Designing a nanobody against a bacterial DUF882 protein

The target is a bacterial DUF882 domain-containing protein, or possibly one domain of it: MPSLSPHFRLEELACRCGCGGEAQPEILANLTRVVLMLERVRLAIGHKPIRITSGYRCAKHNKAVGGRPQSLHLTGRAADIQVDDLLPSQLQAIVIKSVPEAHGIGRHARFTHLDVRGFRLIFDYS

The starting binder is a nanobody (VHH): QVQLVETGGGLVQPGGSLRLSCTASGFSLSFILYTWYRQAPGKQRELVAVILQNGDYQNYTDSVRGRFTISRDNTKNMVYLQMNSLKPEDTAVYYCNVNASDSWGQGTQVTVSS

Co-folded model of the target and the binder:
């Protein structure tokens, strides 16, 4: 699968069900905005590798993993990420401070949610 | 920073063809996704076609599939839209974009009318 940016390939953001829905034109355009934001995150954390645990999710897969019906993952506008040497809260704090391209910035116990919803929203998962 | 200039629009009869060109210039980011959008009066801007930097991967919205072809020339930082079998419904201002950015050019008017 092609690279979307210097450090992120399309397969890393693909739906984990294998449906191929990430290739749709509008999903691909949205995922490009996401990976360019993630390139900025990578710079802010000192070029540490970023593991993407979830990118685009098709409707079937989103339901299967308990995603909300209005999830931005459904349109390829969000990614859940991990960085090995950082807690999700530490990564959230860095992104808040240093990455204006990230819009929704959510802390989960196991990952950090980042998105390009068009306006800044800082939140924690329950 | 990124400057986009669209050219090649014009007035054409139904069934005709036009070739649009887009030059992307400015700050030296890697241009990894090129898109064409169009906006008809009173409507939202809609995606028409996409092409990735990595070779021949491209895709189209259903309304233009089989009639329009997106292509690029990496040595010139240019992207093209070959539009064949034009219909009155294709009348719009056409815009290119790079990396799904918020930077836009002036666009180029395409008018398909008898």

The site combines the target's N-terminal loop, from Pro2 to Pro6, with a mostly helical stretch from Ala23 to Leu36. The binder's CDR2 lies against the loop and the near end of that stretch, beside framework residue Leu47. CDR1 reaches both loop and helix, and CDR3 covers the helix around Ala29, Arg33 and Leu36. Residues are numbered sequentially along each chain, without an antibody numbering scheme.

All the complexes here are computer models, and the outcomes are predictions drawn from them rather than measurements. Each trial mutates the best binder so far, called the template, and is compared with it.

Trial 1 makes D102S in CDR3, and predicted affinity is essentially unchanged. The binder's Asp102 forms a salt bridge with the target's Arg33, while serine makes no lasting contact. The bridge apparently adds little, as often happens when water competes for the charges. The template keeps Asp102.

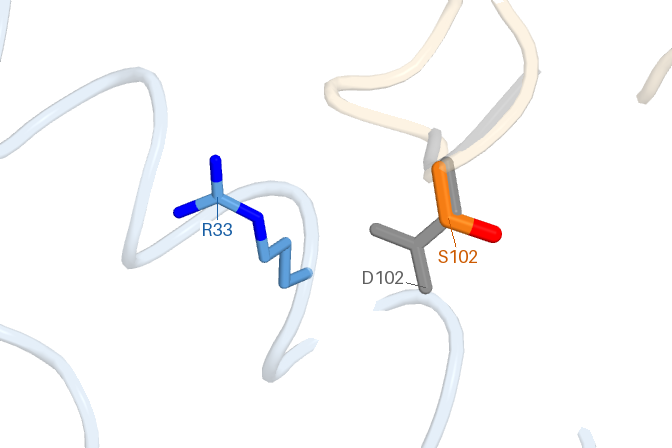
D102S beside the target's Arg33, with the old side chain in gray, the new one in orange and target residues in blue. In every panel, a dashed line is a polar contact in that particular model; the discussion ignores those that don't recur across predictions.

Trial 2 combines Y57R in CDR2 with A100G in CDR3, and the design ranks far worse. The binder's Tyr57 lies against the target's Ala23 and Leu28 and hydrogen-bonds to the Ala23 backbone. Its Ala100 rests on the target's Ala29 and Arg33, with a backbone hydrogen bond to the latter. The variant cannot be placed reliably on the target, and this trial cannot divide the blame between the mutations. Both are dropped.

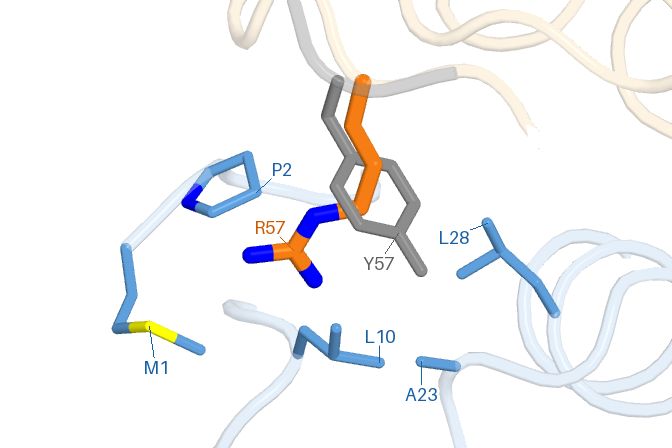
Y57R among the target's Met1, Pro2, Leu10, Ala23 and Leu28.

In trial 3, Y57H weakens the modelled interaction. Histidine touches the target's Pro2 and Leu28 but loses both the packing and the hydrogen bond at Ala23. Its smaller ring probably cannot reach as far as tyrosine with its hydroxyl, so Tyr57 stays.

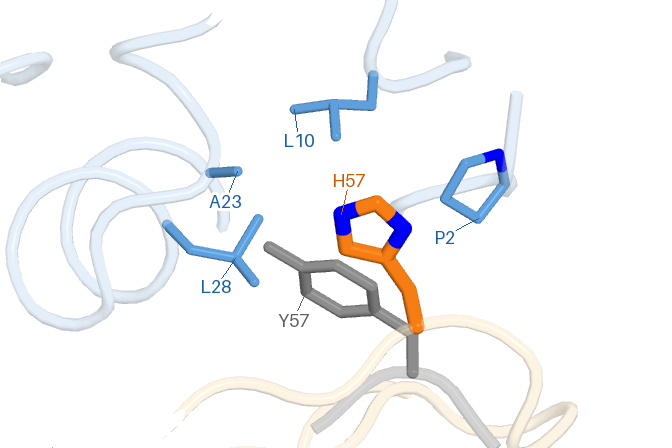
Y57H with the target's Pro2, Leu10, Ala23 and Leu28.

With A100Y, in trial 4, predicted affinity falls sharply. Alanine's methyl group sits close against the target helix at Ala29 and Arg33, whereas the tyrosine variant finds no dependable binding position. A likely reason is that the gap has no room for an aromatic ring. Ala100 is retained.

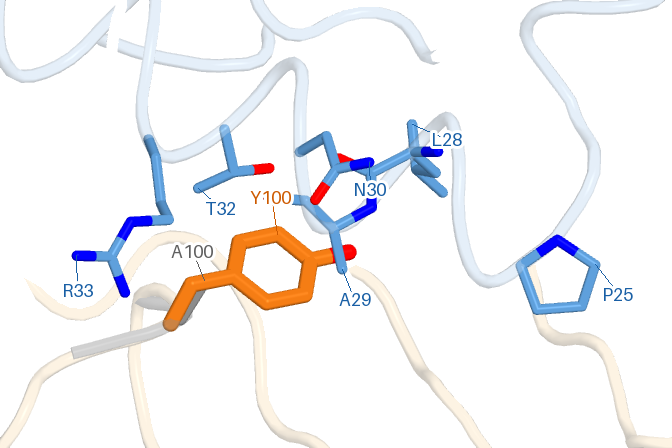
A100Y, laid onto the earlier design's pose, near the target's Pro25, Ala29, Thr32 and Arg33.

Trial 5 puts N99W into CDR3, and the modelled interaction becomes much weaker. The binder's Asn99 lies against the target's Leu36. A leucine might seem to invite a larger, more hydrophobic partner, but with tryptophan the model no longer settles on a complex. The indole may crowd the helix or distort the short CDR3. Asn99 remains.

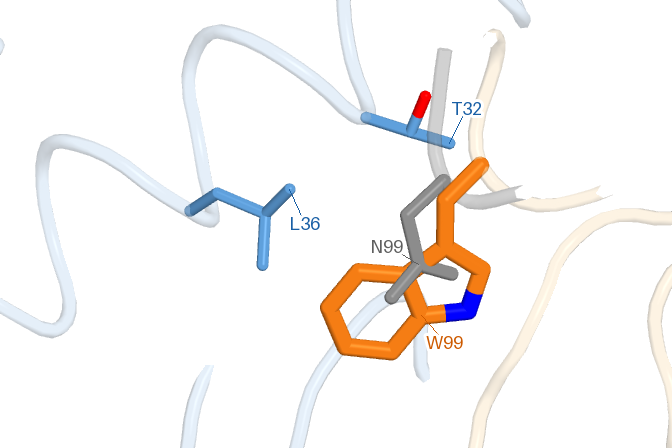
N99W next to the target's Thr32 and Leu36.

V50T, the CDR2 mutation of trial 6, ranks far worse. The binder's Val50 presses on the target's Pro25, and the threonine variant has no trustworthy placement. Threonine has nearly the shape of valine, with a hydroxyl replacing a methyl, which points to polarity as the problem. A proline ring offers a hydroxyl no hydrogen bond in return for the water it gives up. Val50 is kept.

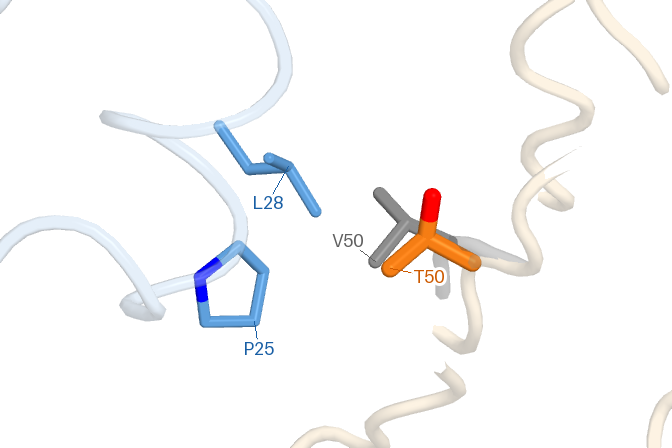
V50T facing the target's Pro25 and Leu28.

Trial 7 pairs L29E with I32L in CDR1, and predicted affinity rises. The binder's Leu29 has no stable contact, while glutamate just grazes the target's Leu36 and Arg40. At binder position 32, isoleucine touches the target's Leu4, Ser5 and Thr32; leucine keeps Ser5 and Thr32 and trades Leu4 for Leu36. Attraction to Arg40 and a better hydrophobic fit on the helix are both plausible, and this trial does not separate them. The double mutant becomes the template.

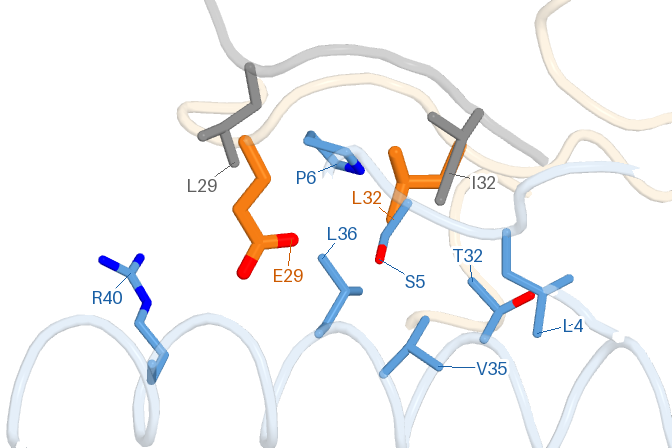
I32L and L29E with the target's Leu4, Ser5, Thr32, Leu36 and Arg40.

Trial 8 introduces N54I in CDR2, and the modelled interaction gets weaker. The binder's Asn54 hydrogen-bonds to the backbone of the target's Ser3 in the starting design, but has no persistent contact in this template. Isoleucine adds packing against the target's Ser5, so the contacts do not explain the decline. The mutation is set aside.

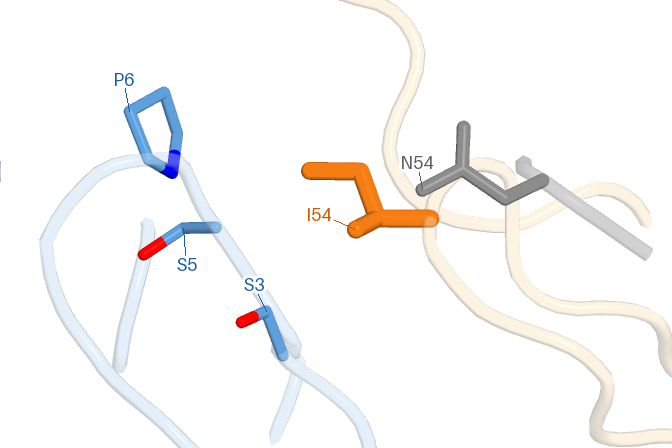
N54I alongside the target's Ser3, Ser5 and Pro6.

In trial 9, S101D in CDR3 ranks worse. Serine and aspartate alike only brush the target's Arg33, and no salt bridge appears. The contacts give no clear cause, though a new negative charge next to the binder's own Asp102 may be unfavorable. Ser101 stays.

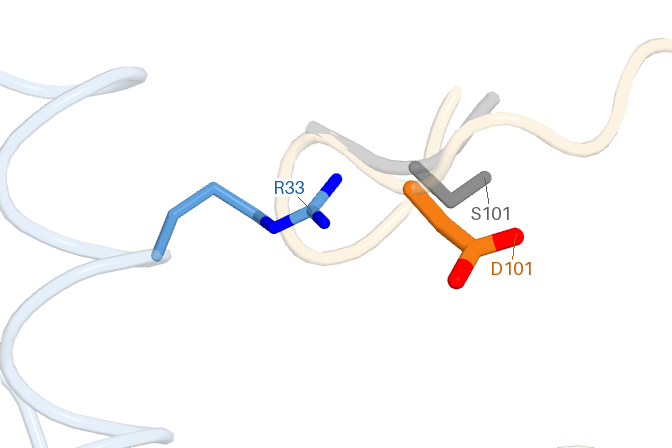
S101D near the target's Arg33.

Trial 10 makes the reversion E29L, and predicted affinity falls. The light contacts with the target's Leu36 and Arg40 disappear. Because the binder's Leu32 is still present, this shows that Glu29 makes a contribution of its own, perhaps through loose attraction to Arg40 or by suiting an exposed position better than leucine does. The template keeps Glu29.

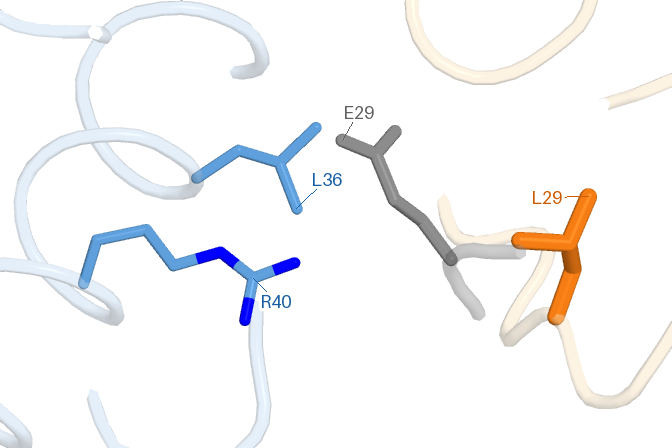
E29L with the target's Leu36 and Arg40.

Q53V in CDR2 strengthens the modelled interaction in trial 11. Neither glutamine nor valine holds a contact with the target, but over in CDR3 the binder's Asn99 gains a backbone hydrogen bond to the target's Arg33. The effect therefore seems indirect: a β-branched valine may restrict CDR2 and adjust how the binder sits. Val53 joins the template.

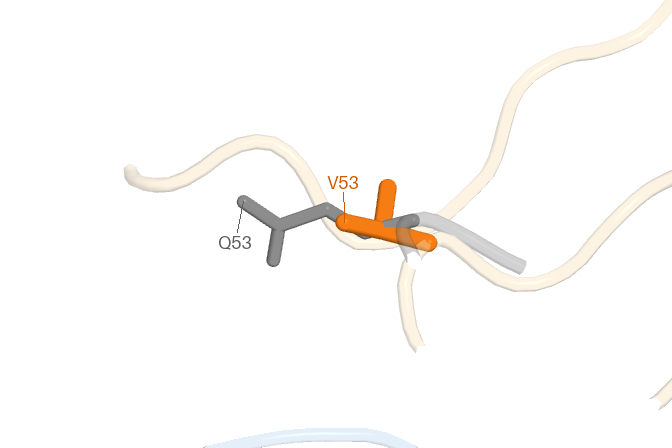
Q53V, with no target residue close enough to be drawn.

Trial 12 applies N54I to this new template, and predicted affinity rises. Here the binder's Asn54 rests against the target's Ser3. Isoleucine instead meets Ser5 and Pro6, and the neighboring binder residue Gly55 gains a backbone-to-backbone hydrogen bond with Ser3. The same mutation ranks worse in trial 8, and the two templates differ only at position 53. Val53 may position the loop so that isoleucine can reach the nonpolar proline ring. A mutation's value can thus depend on its neighbors. Ile54 is carried forward.

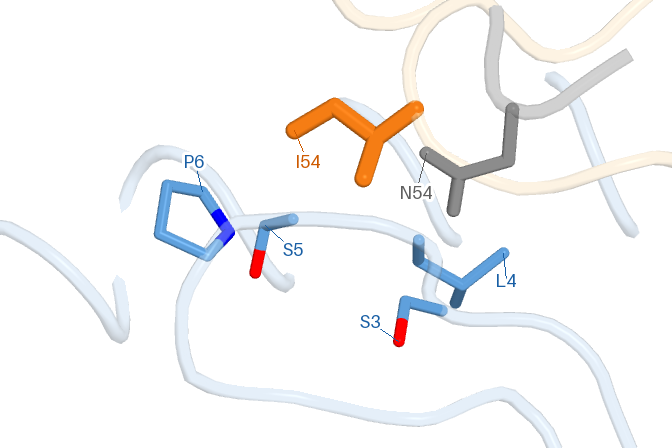
N54I against the target's Ser3, Leu4, Ser5 and Pro6.

After L33F in CDR1, trial 13, the design ranks far worse. The binder's Leu33 fits among the target's Leu28, Ala29 and Thr32, while the phenylalanine variant yields no reliable complex. Both side chains are hydrophobic, so the larger, rigid ring probably fails on shape. Leu33 is retained.

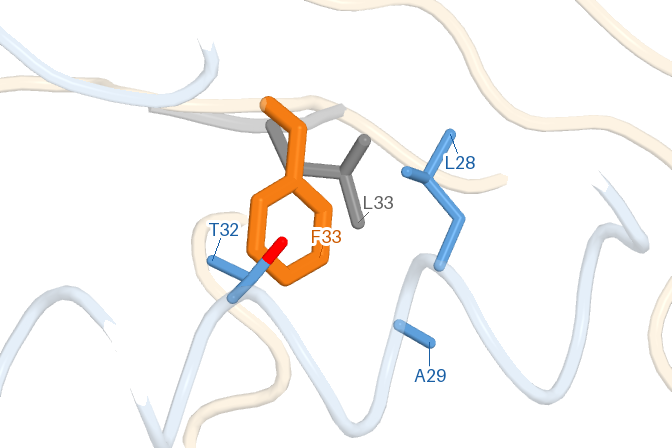
L33F, laid onto the earlier design's pose, with the target's Leu28, Ala29 and Thr32.

Trial 14 makes A100G alone, and the modelled interaction weakens. Without the methyl group, packing against the target's Ala29 and Arg33 fades to a faint touch, and the binder's Tyr57 also stops packing on the target's Ala23. Together with A100Y, this suggests a space that alanine fills, glycine leaves empty and tyrosine overfills. Ala100 stays.

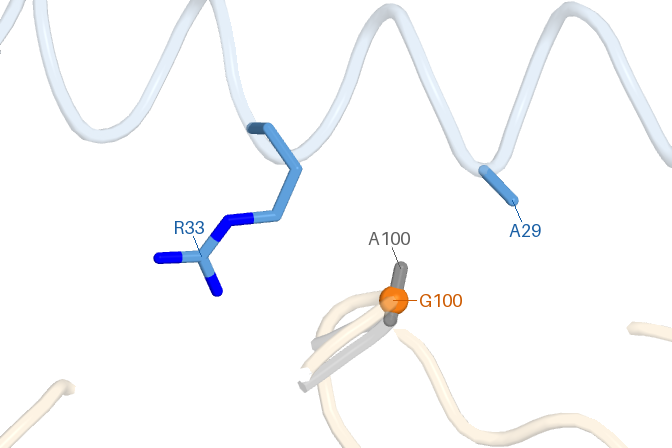
A100G opposite the target's Ala29 and Arg33.

In trial 15, G55K in CDR2 brings a large fall in predicted affinity. Lysine lies against the target's Pro2 and Ser3, but glycine's backbone hydrogen bond with Ser3 is gone. So are the bonds from the binder's Tyr57 to the target's Ala23 and from its Asn99 to Arg33. Glycine probably permits a close approach or a backbone turn that lysine cannot match, and the disturbance spreads across the site. Gly55 is kept.

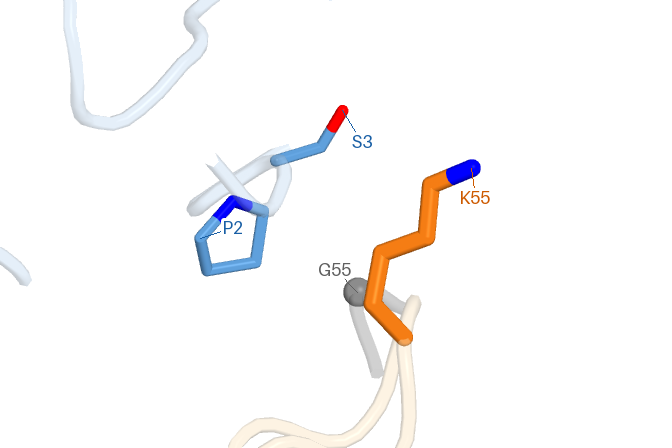
G55K beside the target's Pro2 and Ser3.

Trial 16 combines Y57S and N59Y in CDR2, and the result ranks far worse. In the template, both binder residues hydrogen-bond to the backbone of the target's Ala23. Tyr57 also packs against Pro2, Ala23 and Leu28, and Asn59 against Pro25. Serine keeps only Pro2, and the new tyrosine finds no lasting partner.

The binder also shifts on the target. Its Leu32 leaves Ser5 and Leu36 for Arg33, its Leu33 loses Thr32, and its Thr35 and Ala100 move onto Pro25. Losing the hold on Ala23 plausibly allows this slide, though neither mutation can be blamed alone. Both are discarded.

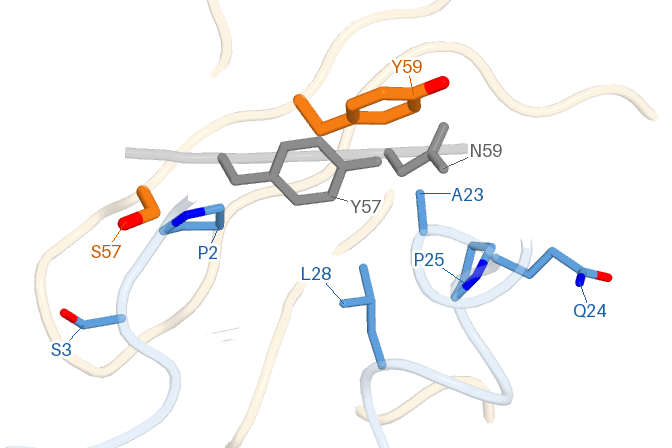
Y57S and N59Y with the target's Pro2, Ala23, Pro25 and Leu28.

With Y57V, in trial 17, the modelled interaction gets much weaker. Valine retains the contact with the target's Pro2 but loses Leu28 and Ala23, including the hydrogen bond. The binder's Ile54 picks up a contact with the target's Ser3, while its Gly55 loses the backbone bond there. Hydrophobicity alone seems insufficient at position 57: every replacement tried lacks tyrosine's pairing of a broad ring with a distant hydroxyl. Tyr57 stays.

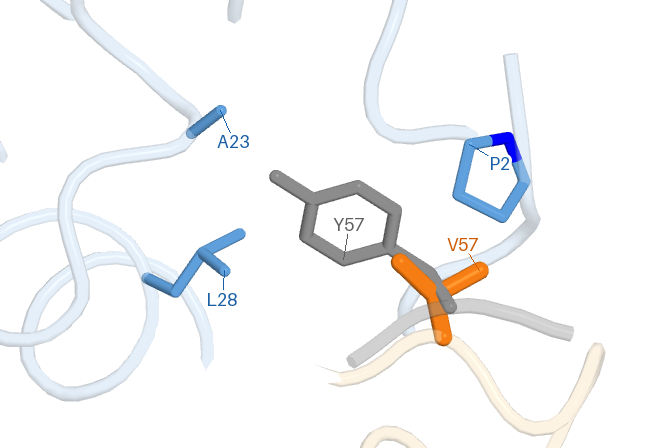
Y57V with the target's Pro2, Ala23 and Leu28.

The best design is the template from trial 12, carrying L29E, I32L, Q53V and N54I. It ranks far better than the starting nanobody, and its interface is predicted with confidence. Its sequence is: QVQLVETGGGLVQPGGSLRLSCTASGFSESFLLYTWYRQAPGKQRELVAVILVIGDYQNYTDSVRGRFTISRDNTKNMVYLQMNSLKPEDTAVYYCNVNASDSWGQGTQVTVSS

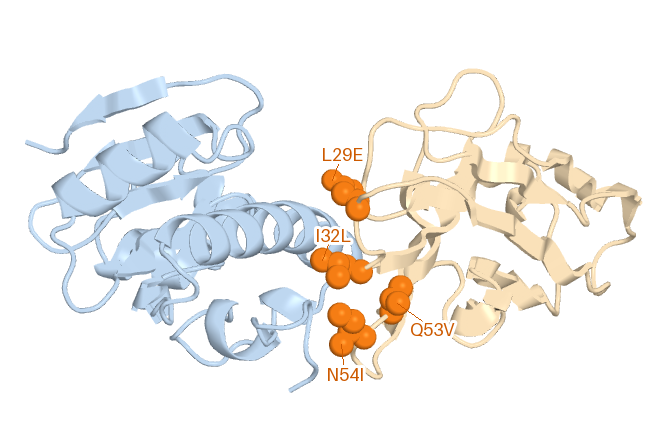
The whole final complex, with the target in pale blue, the binder in pale orange and the side chains that differ from the start as orange spheres.

The predictions favor a binder that covers this site with closely fitted, mostly nonpolar side chains and makes hydrogen bonds to the target's backbone. Around the target's Pro2, Ala23 and Leu28, they favor tyrosine at binder position 57, with Asn59 sharing the hold on Ala23. The target's Pro25 suits the nonpolar Val50, with Leu47 alongside. Along the helix, the favored residues are modest in size: leucines at binder positions 32 and 33, asparagine at 99 and alanine at 100.

At the target's N-terminal loop, where the binder's Leu52 also packs, the models prefer glycine at 55 for the backbone bond to Ser3, and isoleucine at 54 when valine occupies 53. At the edge, binder position 29 does better as glutamate than as leucine, near the target's Arg40.

The changes to avoid, by these predictions, are large aromatic rings at binder positions 33, 99 and 100, glycine at 100, a polar group at 50, lysine at 55 and the loss of Tyr57. Charge pairing with the target's Arg33 appears to offer little, since Asp102 is dispensable and aspartate at 101 ranks worse.